# Binder variants against the ribonuclease P protein component

The target is the ribonuclease P protein component from Gammaproteobacteria.

Target sequence: MTEANTETPSSHRFRHPSRIPDKASFGRVFKQANRSRDKMFTILYRDNRSNKARLGLAVSKKNCRKATGRNRLKRIIRESFRDEQGHLSGIDIVVLNQPAATNANNKALFLSLKKHWQHCSDQTPKTAG

Starting minibinder sequence: EESEEEDIPVAFVYLQINDDFSIGVQKNKKGRLFLIEFADKDSYDEIADELLNFLEAKDFKKFFKLAKKLGVKDPKEFEEFKKELLKLSQ

Every structure and every shift in affinity described here comes from computation, not experiment.

1. Valine in place of the binder's Glu6 is expected to leave affinity about the same. The glutamate forms a salt bridge with target Lys62, whereas valine lies against target Arg35, Thr42 and Leu96. The new packing may simply offset the lost charge pair, and the starting design remains the incumbent.

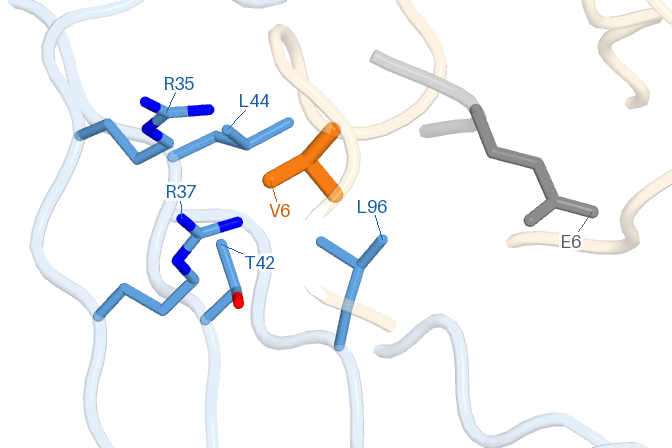
Valine (orange) in place of Glu6 (gray), with the old binder laid onto the new pose and target Arg35, Thr42 and Leu96 among the residues in blue. These views use one predicted model apiece and draw its polar contacts as dashes; the discussion ignores those that don't recur across predictions.

2. Threonines in place of both Ser22 and Lys73 make no appreciable difference to predicted affinity. Ser22 only grazes target Arg19, and Thr22 rests against target Ile20, while position 73 has no lasting contact either way. Binder Tyr14 loses its hydrogen bonds to the target backbone, which may cancel any gain. Neither replacement is kept.

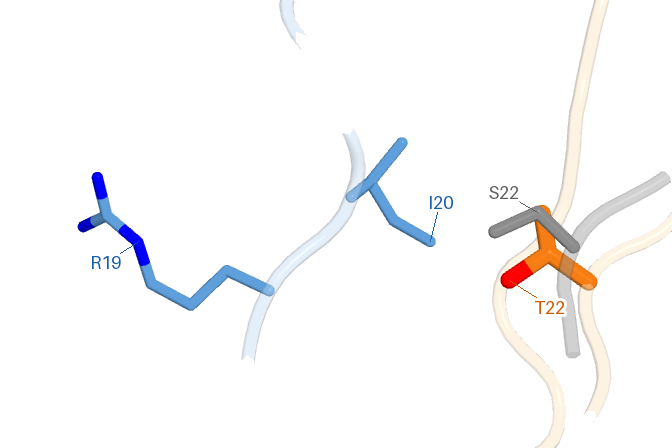
Threonine in place of Ser22, with target Arg19 and Ile20.

3. This design puts leucine in place of Glu37 and aspartate in place of Phe38, and is expected to reduce affinity. Both sit on the binder's third strand. Leu37 keeps the main-chain hydrogen bond to target Leu57 but cannot form the salt bridges to target Lys74 and Arg78. Asp38 pairs with target Arg19, giving up the ring's packing against target Ile20, Phe26 and Gly56. Either loss could be responsible, and the incumbent stands.

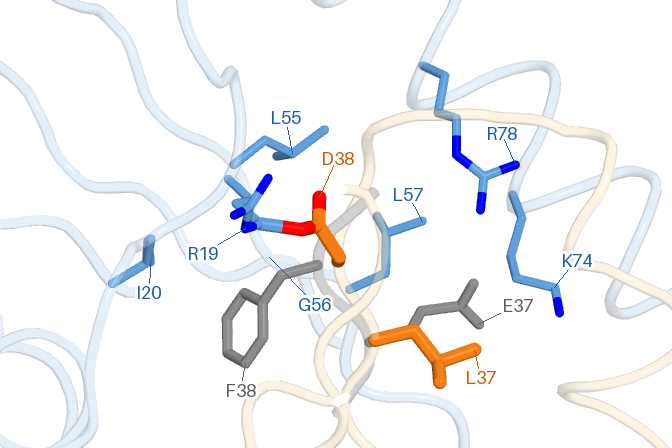
Aspartate in place of Phe38 and leucine in place of Glu37, with target Arg19, Ile20, Leu57, Lys74 and Arg78.

4. Aspartate in place of Lys41 is expected to enhance affinity. The lysine, in the loop after the third strand, scarcely reaches target Arg78, whereas Asp41 hydrogen-bonds to it through its own backbone. Binder Asp7 also gains a salt bridge to target Arg37. An acid probably suits this basic surface better than another positive charge, and the design becomes the incumbent.

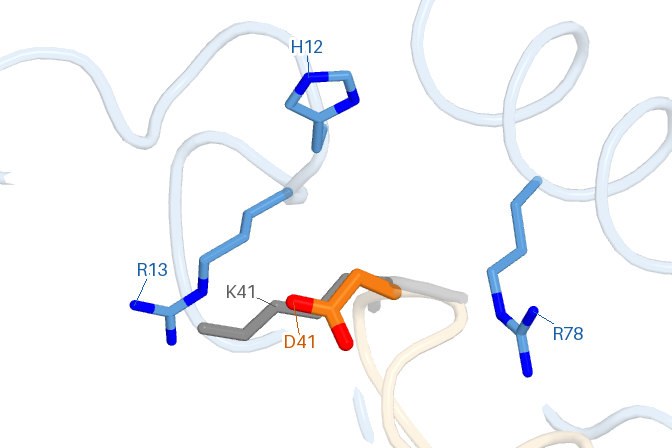
Aspartate in place of Lys41, with target His12, Arg13 and Arg78.

5. With proline in place of Glu37 and asparagine in place of Glu84, affinity is expected to fall sharply. The complex cannot be modelled with confidence, so only the old contacts offer an explanation. Proline lacks an amide hydrogen and probably disrupts strand pairing with target Leu57. The replacements also remove the acids that pair with target Lys74, Arg78 and Lys23. Both are dropped.

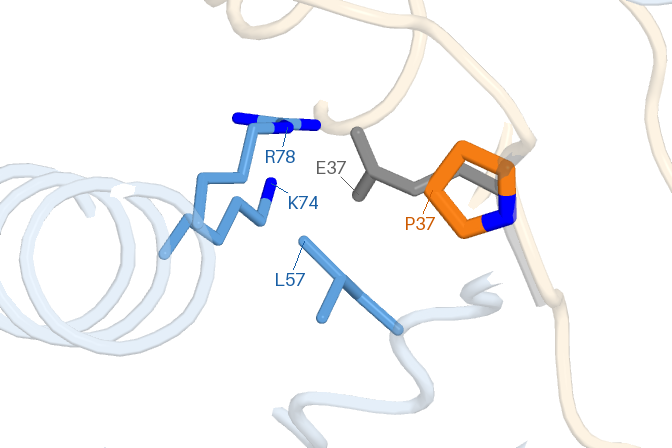
Proline in place of Glu37, with target Leu57, Lys74 and Arg78.

6. Tyrosine in place of Ile8, together with tryptophan in place of Asp40, is expected to reduce affinity. Position 8 trades packing against target Arg35 for a hydrogen bond to the backbone of target Phe30. Trp40 spreads over target Ser18, Phe81 and Arg82 but loses the aspartate's hydrogen bond to the Ser18 backbone. Binder Glu37 also loses its bridge to target Arg78, so the added bulk may unsettle the neighbouring strand. The incumbent stays.

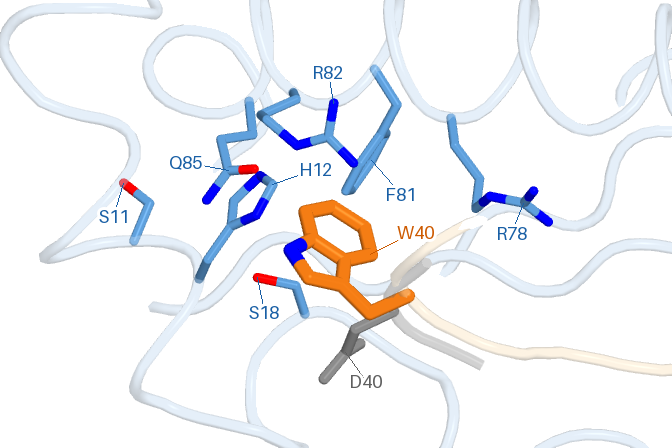
Tryptophan in place of Asp40, with target Ser18, Arg78, Phe81 and Arg82.

7. Here alanine goes in place of Phe21, valine in place of Gly24, glutamate in place of Ala39 and glutamine in place of Asp45. The set is expected to reduce affinity greatly, and no reliable pose emerges. Gln45 lacks the charge with which Asp45 pairs with target Arg78, a residue the Ala39 backbone also binds. Positions 21 and 24 hardly meet the target, so any harm there may come through the binder's fold. None is carried forward.

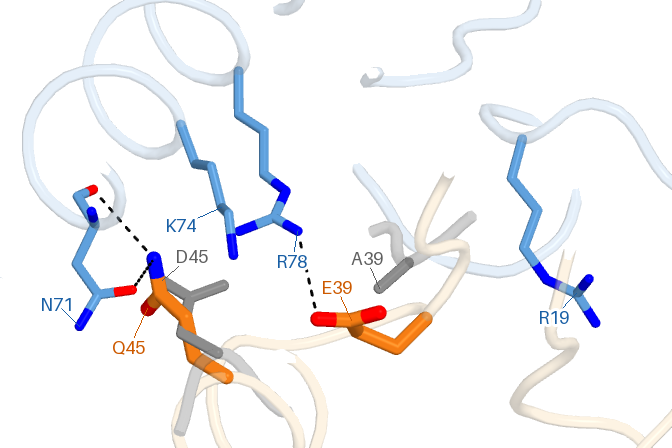
Glutamine in place of Asp45 and glutamate in place of Ala39, with target Arg19, Asn71, Lys74 and Arg78.

8. Threonine in place of Asp19 and tryptophan in place of Glu37 bring a large predicted reduction in affinity. Thr19 preserves the backbone hydrogen bond to target Arg19. Trp37 still pairs with target Leu57 and lies against target Lys74, but the salt bridges to Lys74 and Arg78 are gone. That lost charge seems the likelier cause, and the incumbent is retained.

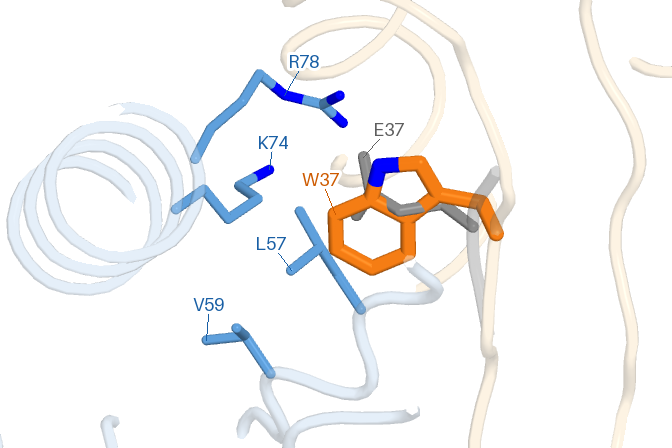
Tryptophan in place of Glu37, with target Leu57, Val59, Lys74 and Arg78.

9. With aspartate in place of Glu2 and tyrosine in place of Phe12, expected affinity is essentially unchanged. Position 2 goes from no stable contact to merely brushing target Lys62. On the first strand, Tyr12 keeps the ring's contacts with target Phe26 and Gly27 but loses Lys23. Both changes are conservative, and neither is adopted.

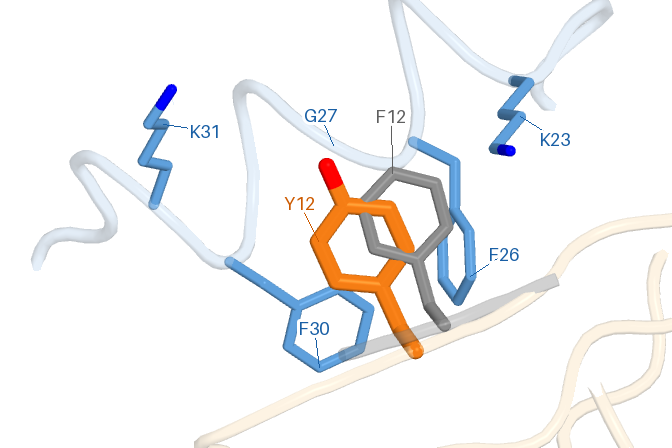
Tyrosine in place of Phe12, with target Lys23, Phe26, Gly27, Phe30 and Lys31.

10. This design has phenylalanine in place of Glu37, valine in place of Phe38, lysine in place of Asp41 and asparagine in place of Asp59, and is expected to reduce affinity severely. Phe37 keeps the strand pairing but neither salt bridge. The smaller Val38 no longer reaches target Ile20 or Gly56, and Lys41 loses the hydrogen bond to target Arg78. Position 59 has no steady contact before or after. Several losses probably add up, and the incumbent holds.

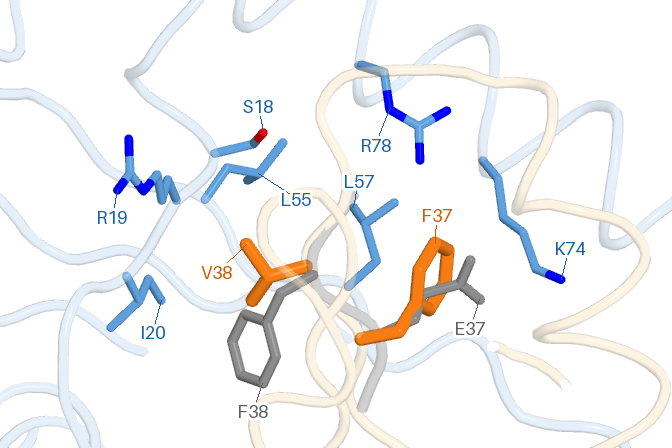
Phenylalanine in place of Glu37 and valine in place of Phe38, with target Arg19, Ile20, Leu57, Lys74 and Arg78.

11. Glutamine in place of Arg32 is predicted to have little effect on affinity. The arginine lies against target Lys62 despite their like charges, and glutamine makes only glancing contact. Relief of repulsion may be balanced by lost packing, and Arg32 stays.

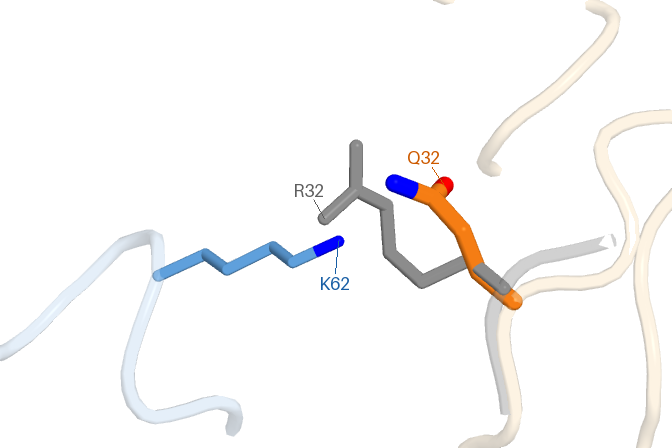
Glutamine in place of Arg32, with target Lys62.

12. Histidine in place of Asp41 is expected to reduce affinity. Like lysine at this position, it only skims target Arg78 and lacks the backbone hydrogen bond. A largely neutral side chain thus falls short too, which suggests that the negative charge itself helps seat the loop. Asp41 is kept.

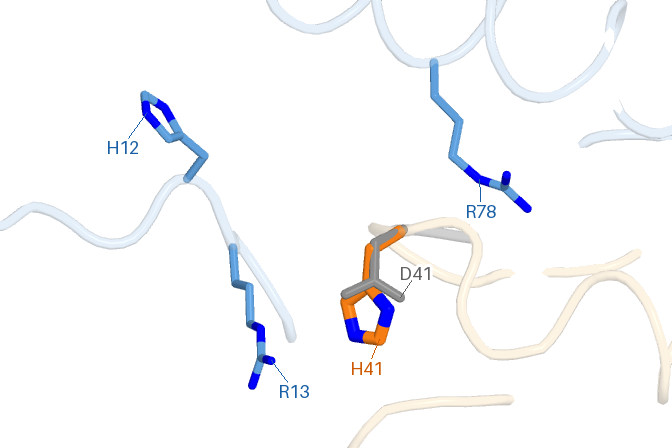
Histidine in place of Asp41, with target His12, Arg13 and Arg78.

13. Isoleucine in place of Leu35 and tyrosine in place of Asp41 are together expected to reduce affinity sharply. Position 35 remains marginal to the interface, while Tyr41 leans on target Arg13 and gives up the bond to target Arg78. Binder Asp42 picks up a salt bridge to that same Arg78, apparently without making good the loss. This fits a preference for aspartate at 41, though Ile35 may contribute, and both replacements are set aside.

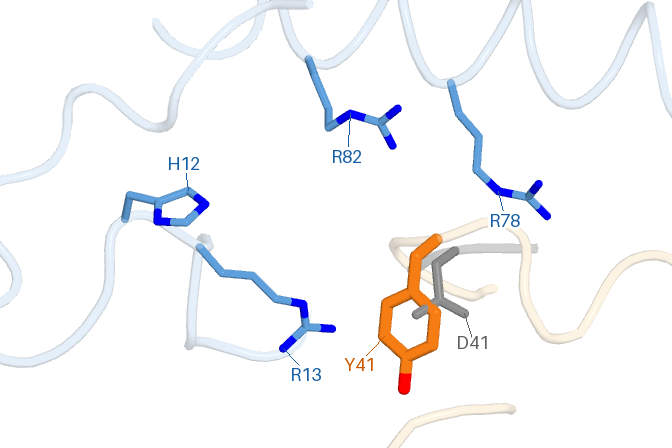
Tyrosine in place of Asp41, with target His12, Arg13, Arg78 and Arg82.

14. The binder now takes arginine in place of Glu4, aspartate in place of Glu6, arginine in place of Tyr14 and glutamate in place of Gln16. Predicted affinity drops steeply, and the binder cannot be placed with any certainty. In the incumbent, Glu4 and Glu6 pair with target Arg35 and Lys62, and Tyr14 nestles against target Pro21, Asp22, Lys23 and Phe26. Two new arginines facing a basic surface are plausibly repelled, although no single replacement can be blamed. The incumbent remains.

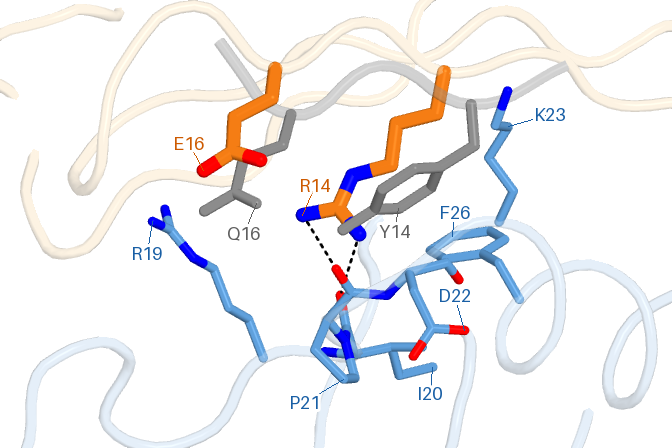
Arginine in place of Tyr14 and glutamate in place of Gln16, with target Arg19 through Lys23 and Phe26.

15. Aspartate in place of Tyr14, with leucine in place of Gln26, is expected to enhance affinity. The local contacts do not explain this: Asp14 abandons the tyrosine's interactions and only grazes target Arg54, while Leu26 touches target Phe30 more lightly than glutamine does. The whole pose shifts, however, bringing binder Asp7 into a hydrogen bond with target Thr42 and binder Pro9 against target Leu44. The gain may come from this new seating, and the design becomes the incumbent.

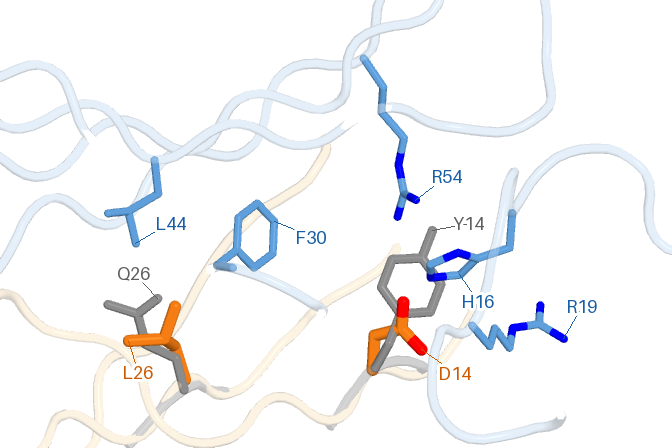
Aspartate in place of Tyr14 and leucine in place of Gln26, with the old binder laid onto the new pose beside target Phe30, Leu44 and Arg54.

16. This design combines isoleucine in place of Pro9, glycine in place of Phe12, tyrosine in place of Asp14 and valine in place of Ile36, and is expected to enhance affinity. The pose moves again. Tyr14 regains its hydrogen bonds to the backbone of target Ile20 and Pro21, along with its earlier packing. Gly12 all but loses contact with target Phe30, but Ile9 lies against that ring, and binder Leu26 now meets both it and target Phe26. Val36 keeps target Gly56 and exchanges Val94 for Phe26. Smaller side chains at 12 and 36 may let this hydrophobic cluster settle, though no replacement is tested alone. All four pass into the new incumbent.

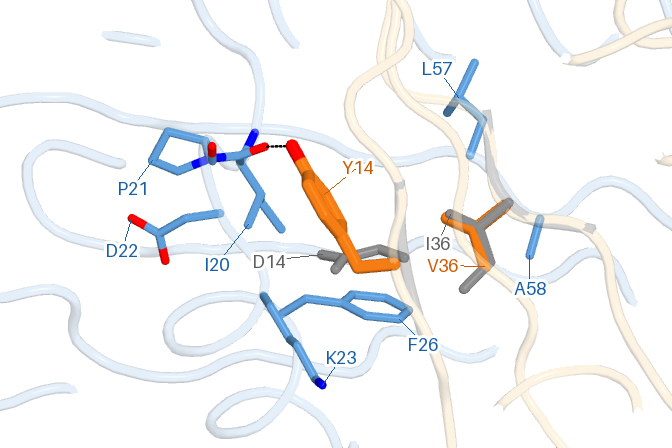
Tyrosine in place of Asp14 and valine in place of Ile36, with the old binder laid onto the new pose beside target Ile20 through Lys23, Phe26, Leu57 and Ala58.

17. With isoleucine in place of Leu35 and tyrosine in place of Asp42, a reduction in affinity is expected. Neither position has much contact with the target before or after, so direct interactions explain little. Removing an acid near target Arg78 may matter, as may binder Val36 slipping off target Phe26. The incumbent is unchanged.

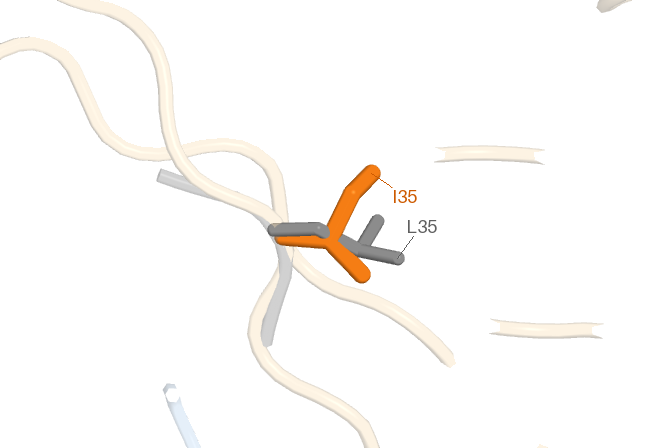
Isoleucine in place of Leu35, with no target residue near enough to draw.

18. Threonine in place of Asp19 is expected to leave affinity much as it is. The hydrogen bond to target Arg19 comes from the binder's backbone and survives the replacement. Although the background differs, this supports Trp37 as the main liability in design 8. Asp19 stays.

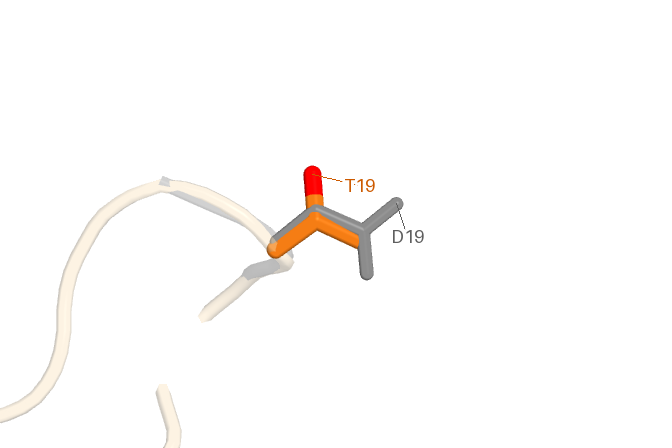
Threonine in place of Asp19, with no target residue close enough to show.

The best design overall is design 16, which has a confidently modelled interface and is expected to have far higher affinity than the start. It carries Ile9, Gly12, Leu26, Val36 and Asp41, with the original Tyr14 restored.

Final sequence: EESEEEDIIVAGVYLQINDDFSIGVLKNKKGRLFLVEFADDDSYDEIADELLNFLEAKDFKKFFKLAKKLGVKDPKEFEEFKKELLKLSQ

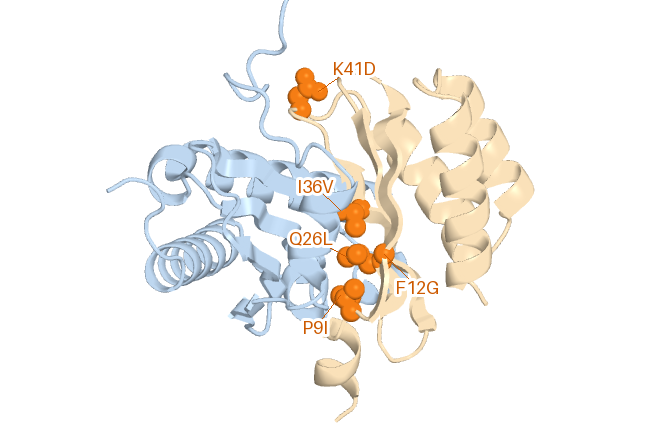
The final complex, with the target pale blue, the binder pale orange and the side chains that differ from the start as orange spheres.

The predictions favor a binder that pairs a strand with target Leu57 and meets the surrounding positive charges with acids. Binder Glu37 does both, reaching target Lys74 and Arg78. Every design that replaces it fares worse, even when strand pairing survives, though each carries other replacements too. The cleanest evidence is at binder position 41, where aspartate outperforms lysine and histidine and, in the final model, engages target Arg13 and Arg78. Binder Asp7, Asp40, Asp45, Asp49 and Glu84 add further salt bridges.

They also favor hydrophobic cover for target Ile20, Phe26 and Phe30, supplied by the binder's aromatic Phe38 and aliphatic Ile9, Leu26 and Val36. Binder Tyr14 adds packing and hydrogen bonds, although a shifted pose manages without it, and position 12 needs no ring in the final arrangement. Binder positions 6, 19 and 32 tolerate the single replacements tried. The changes to avoid are those that recur or stand out in the poorer designs: removing acids near target Arg78, putting proline in the pairing strand, shrinking Phe38, and adding positive charge opposite this already basic surface.